Side-chain swaps in a minibinder against L-2,4-diaminobutyric acid acetyltransferase

A binder at this site has to cover aromatic and aliphatic side chains that lie close to acidic ones. Burying the former is generally favorable, while taking water from the latter is costly unless a polar partner replaces it. The target is L-2,4-diaminobutyric acid acetyltransferase from Ruaniaceae, possibly a single domain of it, and the binder is a 90-residue minibinder.

Target sequence: MPIPTESDTSPGTSAPSLPKTPPATPPADSAAADQLQIRPPEAGDGAAMWRLARDGGELDLNTSYAYLILAEDFAATCRVAVSGGEVVGFVLGYRPPERPTHVFVWQVAVRGDQRGRRVAARMLDDLVDRLPEVEAMEATVTESNTASRRLFDSFARRHGGELSWSTGVRAEDFPDGHEAEPRLLISPLSRS

Starting binder sequence: SDEEELRRLMEWMARYFRRMVEELEKLGGDPKEAEEHAWKMLHRARKEFRREIRKVRNRRVRRRLRDFADMLLQAFLAMILRRGRLRRRQ

Co-folded model of the target and the binder:
């Protein structure tokens, strides 16, 4: 379950468009579809997050209760991205009890049709922007997950943090055969 | 006294937490059912802690109890997530 989803890729292209006369009021559906809202999840978002994880095919889902309870009980360390009234991405995180000023990012998912919108990056930025007491970010990321590694490298640069690596979860620690998941730490975040 | 009430409820929450951990360690059988049970334990604990804390009149005592409850709930959440990672199935 805690396998990170690949983040957004190339930025959108510049498509020339010459509006002749802009409408006085753009259609609500069109405007909503173009905007990306990032916020903590609400109780109703748990089901949507579960469906996004299920439909992405990269996560092994054992229970919907995880998403329901994270959305309801732990929203402060989670985010959803909403476009056109639909949840198109999420970040799930928690505060390690031994390091309460850290946030551990457990899972990131972005719907495949959202490439070029920087959805994952924007959710991570929103997460720490609304948690001023957080001084560091942690995650575990497989060596092969280059998209997630780029995501966290870019985050570290944007927030002035030094990114360092440690052992994390070794391959032999998994009972069912899994590559190692090194731990990253991004610290300090620019919060002086 | 407020100090006695704070101590009593913190001890009650700590005992509650210890039973949750013991129950988590005993979970076996179908991995999906075990995980669902663990999440339900966490949700139930949060509701029970909030219910008892709401009965406390003193605001400072309530705040300290909420902080303690949040610490325990975050600890159990971390245990659930670590357990799921190490029991992952393809």
């Amino acid at each position: 379950m805690p396998i990170p989803t690949e983040s957004d890729t190339s930025p959108g292209t510049s498509a020339p468009s010459l509006p002749k006369t802009p409408p006085a009021t753009p259609p609500a559906d069109s405007a909503a579809a173009d905007q990306l809202q990032i916020r903590p999840p609400e109780a109703g978002d748990g089901a949507a997050m579960w469906r996004l994880a299920r439909d992405g095919g990269e996560l092994d889902l054992n229970t919907s209760y995880a998403y329901l309870i994270l959305a309801e009980d732990f929203a402060a360390t989670c985010r959803v991205a909403v476009s056109g009234g639909e949840v198109v991405g999420f970040v799930l995180g928690y505060r390690p009890p031994e390091r309460p000023t850290h946030v551990f990012v457990w899972q990131v998912a972005v719907r495949g049709d959202q490439r070029g919108r920087r959805v994952a990056a924007r959710m991570l930025d929103d997460l720490v922007d609304r948690l001023p007491e957080v001084e560091a970010m942690e995650a575990t990321v497989t060596e092969s997950n280059t998209a997630s590694r780029r995501l966290f490298d870019s985050f570290a640069r944007r927030h002035g943090g030094e990114l360092s690596w440690s052992t994390g979860v070794r391959a032999e620690d998994f009972p069912d055969g899994h590559e190692a998941e090194p731990r990253l730490l991004i610290s300090p975040l620019s919060r002086s | 006294s407020d100090e006695e009430e704070l101590r009593r409820l913190m001890e009650w929450m700590a005992r509650y937490f210890r039973r949750m951990v013991e129950e988590l360690e005993k979970l076996g059988g179908d991995p999906k059912e075990a995980e669902e049970h663990a999440w339900k334990m966490l949700h139930r604990a949060r509701k029970e802690f909030r219910r008892e804390i709401r009965k406390v009149r003193n605001r400072r005592v309530r705040r300290r109890l909420r902080d303690f409850a949040d610490m325990l709930l975050q600890a159990f959440l971390a245990m659930i997530l670590r357990r799921g990672r190490l029991r992952r199935r393809q």

All structures and binding changes described here are computed predictions rather than experimental observations.

At the start, the binder's second helix lies against target T63, Y65, A66, I69, L70, D73 and F74. Its third helix meets target L70, F74, Y94, R95, P97, W106 and F174. Each trial swaps binder residues in the best design so far and is compared with that design.

Trial 1. W39→V/R88→Q is predicted to weaken binding greatly. In the second helix, W39 spans target Y65, A66, I69 and L70, whereas valine no longer reaches L70. Loop position 88 has no steady contact either way. The smaller nonpolar surface at 39 probably explains the loss, which comes despite new contacts from binder K32 and E35.

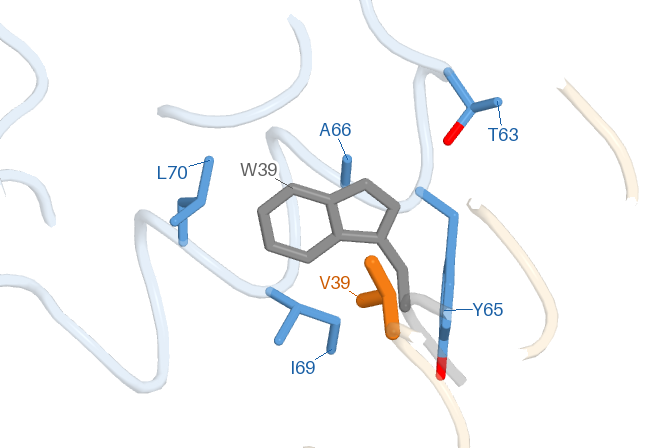
W39→V beside target T63, Y65, A66, I69 and L70, with the old side chain gray, the new one orange and target residues blue. In every panel, a dashed line is a polar contact in that particular model; the description keeps to bonds found in a majority of the models.

Trial 2. E36→R/K40→H gives a predicted loss. Both positions are in the second helix. Histidine preserves the hydrogen bond from K40 to target Y65, while arginine keeps E36's contact with Y65 but drops target T63. The binder also shifts, and neither swap can be blamed alone.

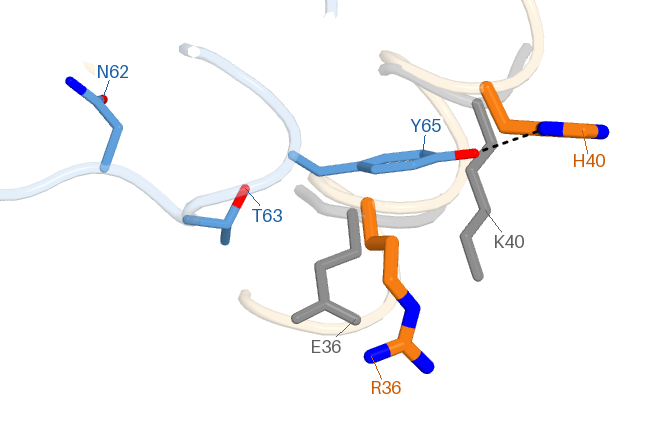
E36→R/K40→H with target N62, T63 and Y65.

Trial 3. L73→F/L86→F is predicted to be harmful. In the third helix, F73 rests against target F74, which leucine only grazed, but the binder moves and position 86 loses target F174. The new aromatic contact apparently does not make up for these changes.

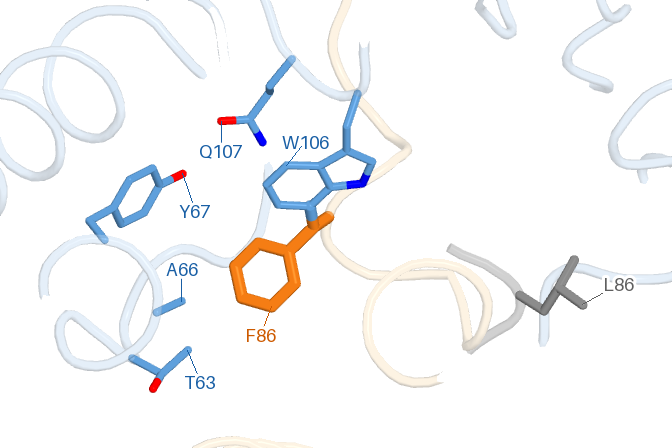
L86→F, with the old binder overlaid on the new pose, near target T63, A66, Y67, W106 and Q107.

Trial 4. E36→T/H43→Y brings a large predicted loss. H43, in the second helix, touches target I69 and hydrogen-bonds to target D73. Tyrosine retains only I69, perhaps because its hydroxyl lies too far out to meet the carboxylate. T36 also gives up target T63, so both swaps may contribute.

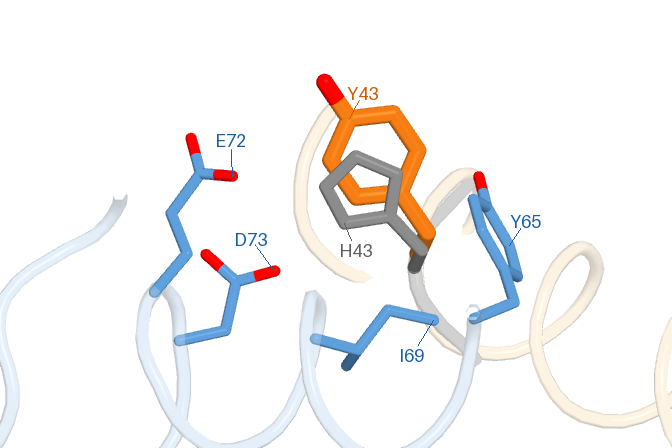
H43→Y with target Y65, I69, E72 and D73.

Trial 5. E35→D/R88→K is predicted to be harmless but offers no gain, and it is not kept. The shorter acid in the second helix loosens its contact with target T63, while K88 just brushes target T13 and D60. Both swaps preserve charge and alter little contact, which may explain the tolerance.

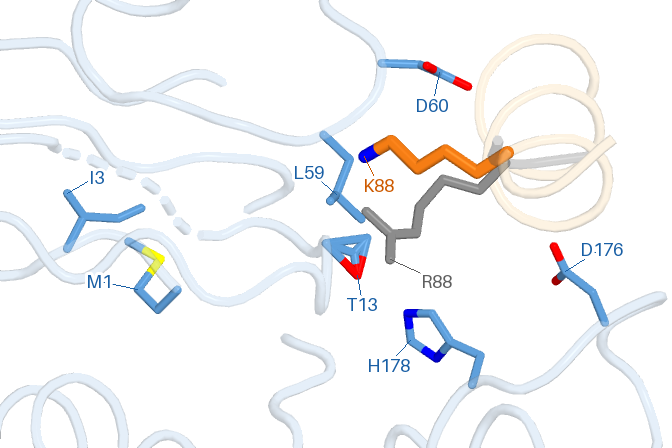
R88→K amid target residues including T13, L59, D60 and D176.

Trial 6. Q74→L/R87→N is predicted to be very harmful. From the third helix, binder Q74 lies against target F74 and hydrogen-bonds to the backbone of target R95, a bond that a leucine side chain cannot make. Loop position 87 loses a faint contact with target P175, and binder A75 and L77 lose target P97 and L70, respectively. The glutamine's bond may help to seat this helix.

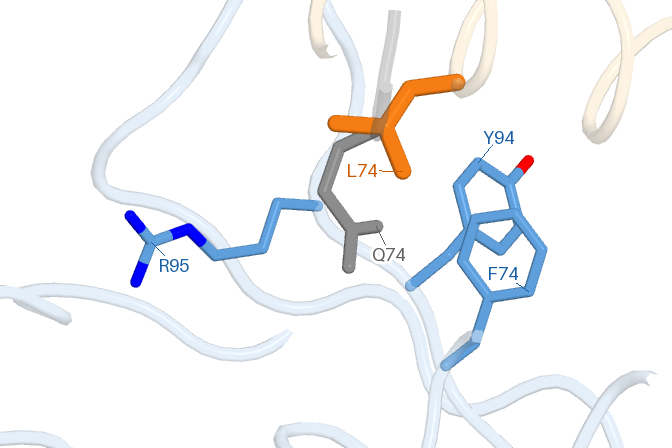
Q74→L with target F74, Y94 and R95.

Trial 7. For E35→H/L77→F, the predicted loss is large. Beforehand, E35 touches target T63, and L77 in the third helix nestles among target L70, F74 and Y94. The variant cannot be placed reliably, so its contacts are unknown. Crowding by the larger ring is one possible cause.

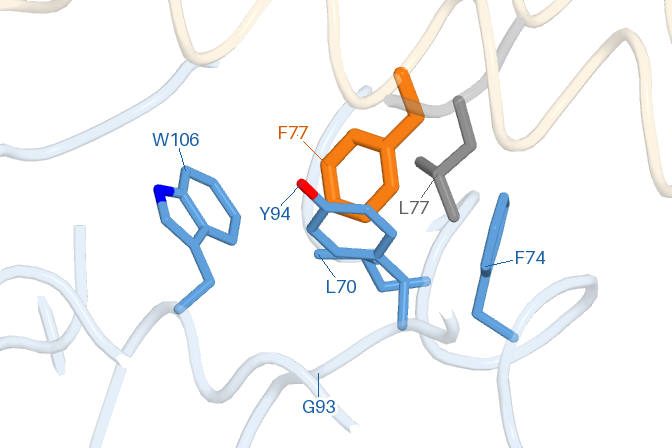
L77→F with target L70, F74, G93, Y94 and W106.

Trial 8. G84→A/R85→K is predicted to strengthen binding, and the variant becomes the best design so far. Near the end of the third helix, lysine keeps arginine's contact with target F174 and adds a salt bridge to target E181. Binder Q74 also settles against target R95. Position 84 has no steady contact before or after, but alanine favors a helix more than glycine does, so either swap could contribute.

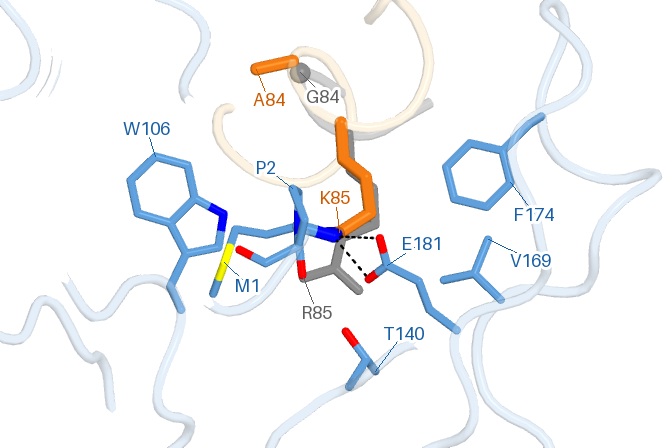
G84→A/R85→K with target residues including W106, F174 and E181.

Trial 9. H43→K/Q90→I is predicted to weaken binding. Lysine keeps target I69 and replaces histidine's hydrogen bond with salt bridges to target E72 and D73. However, the binder shifts, its Q74 stops resting against target F74 and R95, and its terminal residue 90 loses a marginal contact with target D176. The added charge pairing seems not to offset the disturbed fit.

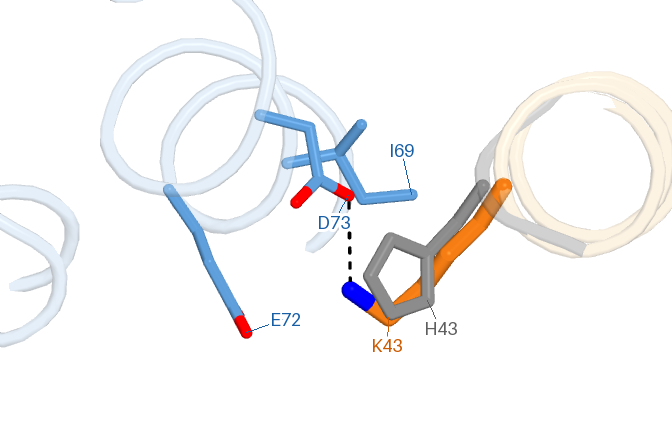
H43→K with target I69, E72 and D73.

Trial 10. L42→A/L81→M produces a large predicted loss. In the second helix, alanine still touches target F74, and in the third, methionine adds target L70 to leucine's partners, Y94 and W106. Elsewhere, binder K32 and W39 gain contacts, E35 and Q74 lose some, and K40 loses its hydrogen bond to target Y65. Thinner coverage of target F74 may matter, although the swaps are not separated.

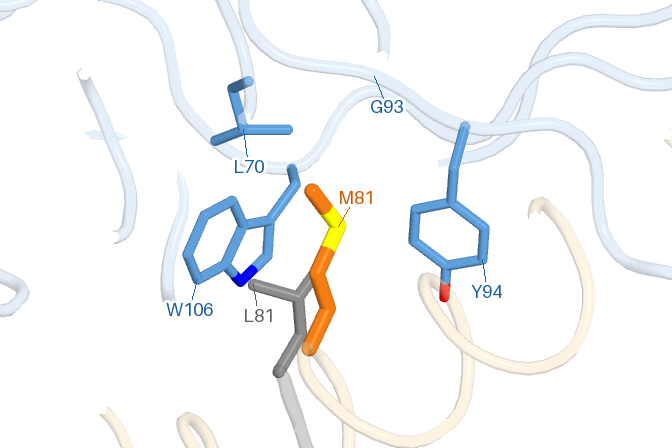
L81→M with target L70, G93, Y94 and W106.

Trial 11. H43→Y/Q90→R is predicted to be strongly harmful. Tyrosine again keeps target I69 and loses the bond to D73. The binder moves and position 90 leaves target D176, though K85 gains contact with target E181. Large losses here and in trial 4, with different accompanying swaps, suggest that the tyrosine is responsible.

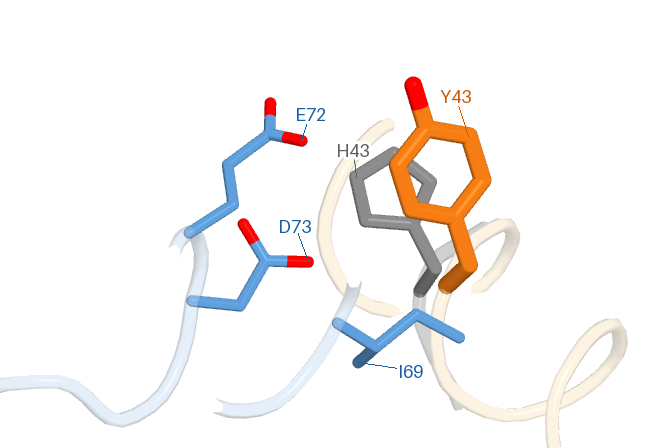
H43→Y with target I69, E72 and D73.

Trial 12. With L42→V/A78→Y, binding is predicted to weaken sharply. Valine still meets target F74, and tyrosine in the third helix extends alanine's contact with target Y94 to P97. Yet the binder is displaced, and its L86 loses target F174. The ring may be too bulky, or the shorter, β-branched valine may suit the helix and its contact poorly.

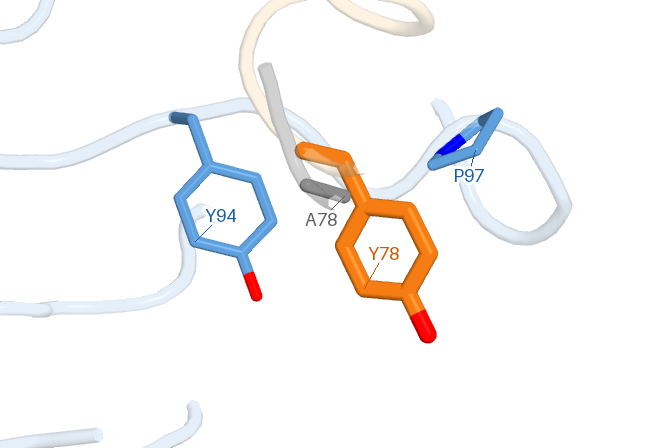
A78→Y with target Y94 and P97.

Trial 13. W39→Y/L77→V leads to a large predicted loss. Both swaps shrink side chains that cover the nonpolar surface around target L70, which plausibly loosens both helices. No dependable arrangement of the complex emerges, so there are no new contacts to test this idea against.

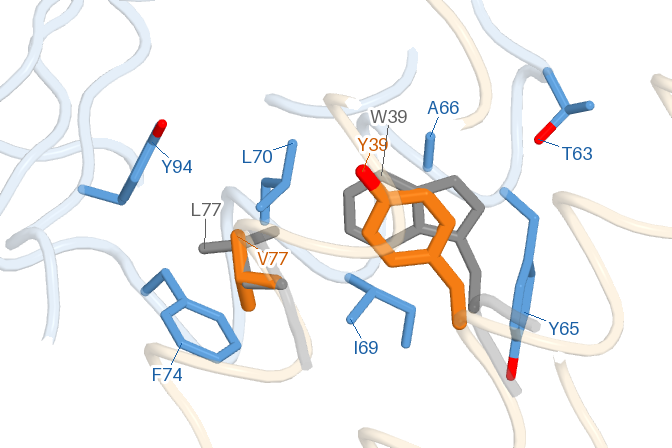
W39→Y/L77→V with target T63, Y65, A66, I69, L70, F74 and Y94.

Trial 14. E36→K/W39→Y is predicted to be harmful. Like valine earlier, Y39 keeps target Y65, A66 and I69 but misses L70. K36 loses target T63, the binder shifts, and its K40 no longer hydrogen-bonds to target Y65. The loss is milder than in trial 13, hinting that L77→V contributes there.

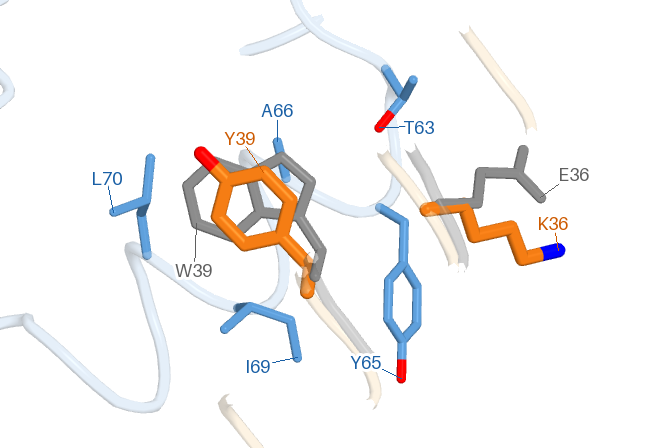
E36→K/W39→Y with target T63, Y65, A66, I69 and L70.

Trial 15. A75→D/K85→S results in a predicted loss. In the third helix, aspartate keeps alanine's contact with target P97. Serine hydrogen-bonds to target W106 but gives up F174 and the E181 salt bridge, and binder E35 and Q74 also lose contacts. The missing reach and charge of lysine are a likely cause, though a carboxylate against proline may also be costly.

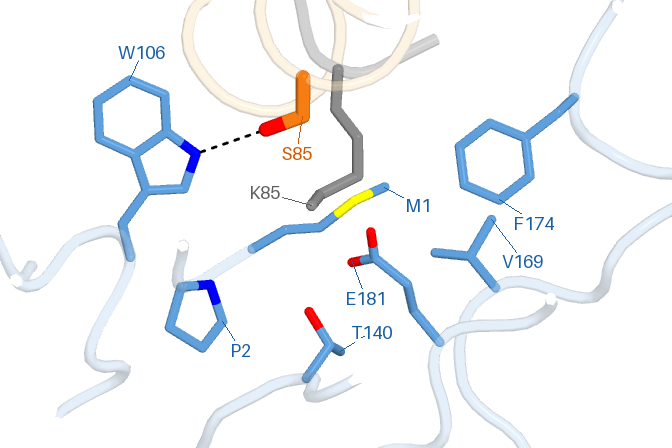
K85→S with target residues including W106, F174 and E181.

Trial 16. H37→A/A78→E is predicted to be helpful, and both swaps are kept. Glutamate maintains the contact with target Y94 and adds a hydrogen bond to it, while binder L86 gains target D173. Position 37, in the second helix, has no steady contact in either form. A carboxylate suits a tyrosine hydroxyl, so the new bond is a plausible cause, but helix stabilization by A37 cannot be excluded.

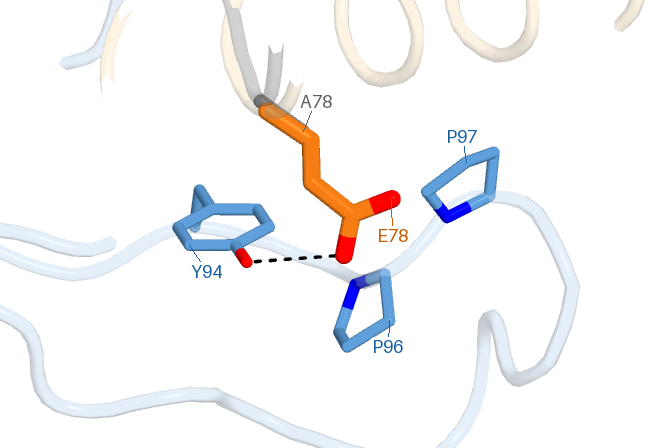
A78→E with target Y94, P96 and P97.

The best design overall comes from trial 16 and carries H37→A/A78→E/G84→A/R85→K. It shows a large predicted gain over the start, and its interface is modelled with confidence.

Final binder sequence: SDEEELRRLMEWMARYFRRMVEELEKLGGDPKEAEEAAWKMLHRARKEFRREIRKVRNRRVRRRLRDFADMLLQAFLEMILRRAKLRRRQ

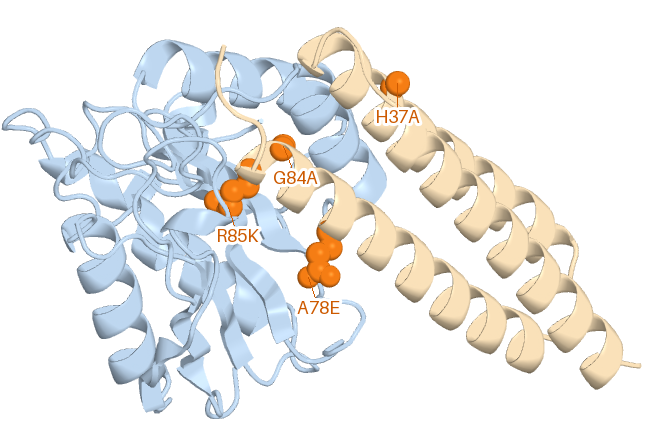
The final complex, with the target pale blue, the binder pale orange and side chains that differ from the start as orange spheres.

Against this target, the predictions favor a closely fitted nonpolar core. It uses tryptophan at binder position 39 to span target Y65, A66, I69 and L70, and leucines at 42, 77 and 81 to cover target L70, F74, Y94 and W106. Another leucine at 86 meets target F174.

Around that core, they favor polar side chains of suitable reach: H43 for target D73, Q74 for the backbone of target R95, E78 for target Y94, and K85 for target E181 and, in the final model, S17. Binder E36 and K40 remain beside target Y65, and the untested R46 forms a salt bridge with target D73.

The predictions disfavor designs with smaller residues at 39 or 42, tyrosine or lysine at 43, leucine at 74, phenylalanine or valine at 77, an aromatic ring at 78 or 86, serine at 85, or the replacements tried at 36. Because the swaps come in pairs, each of these preferences remains an inference. In general, the favored designs add polar partners while leaving the existing contacts and the binder's position intact.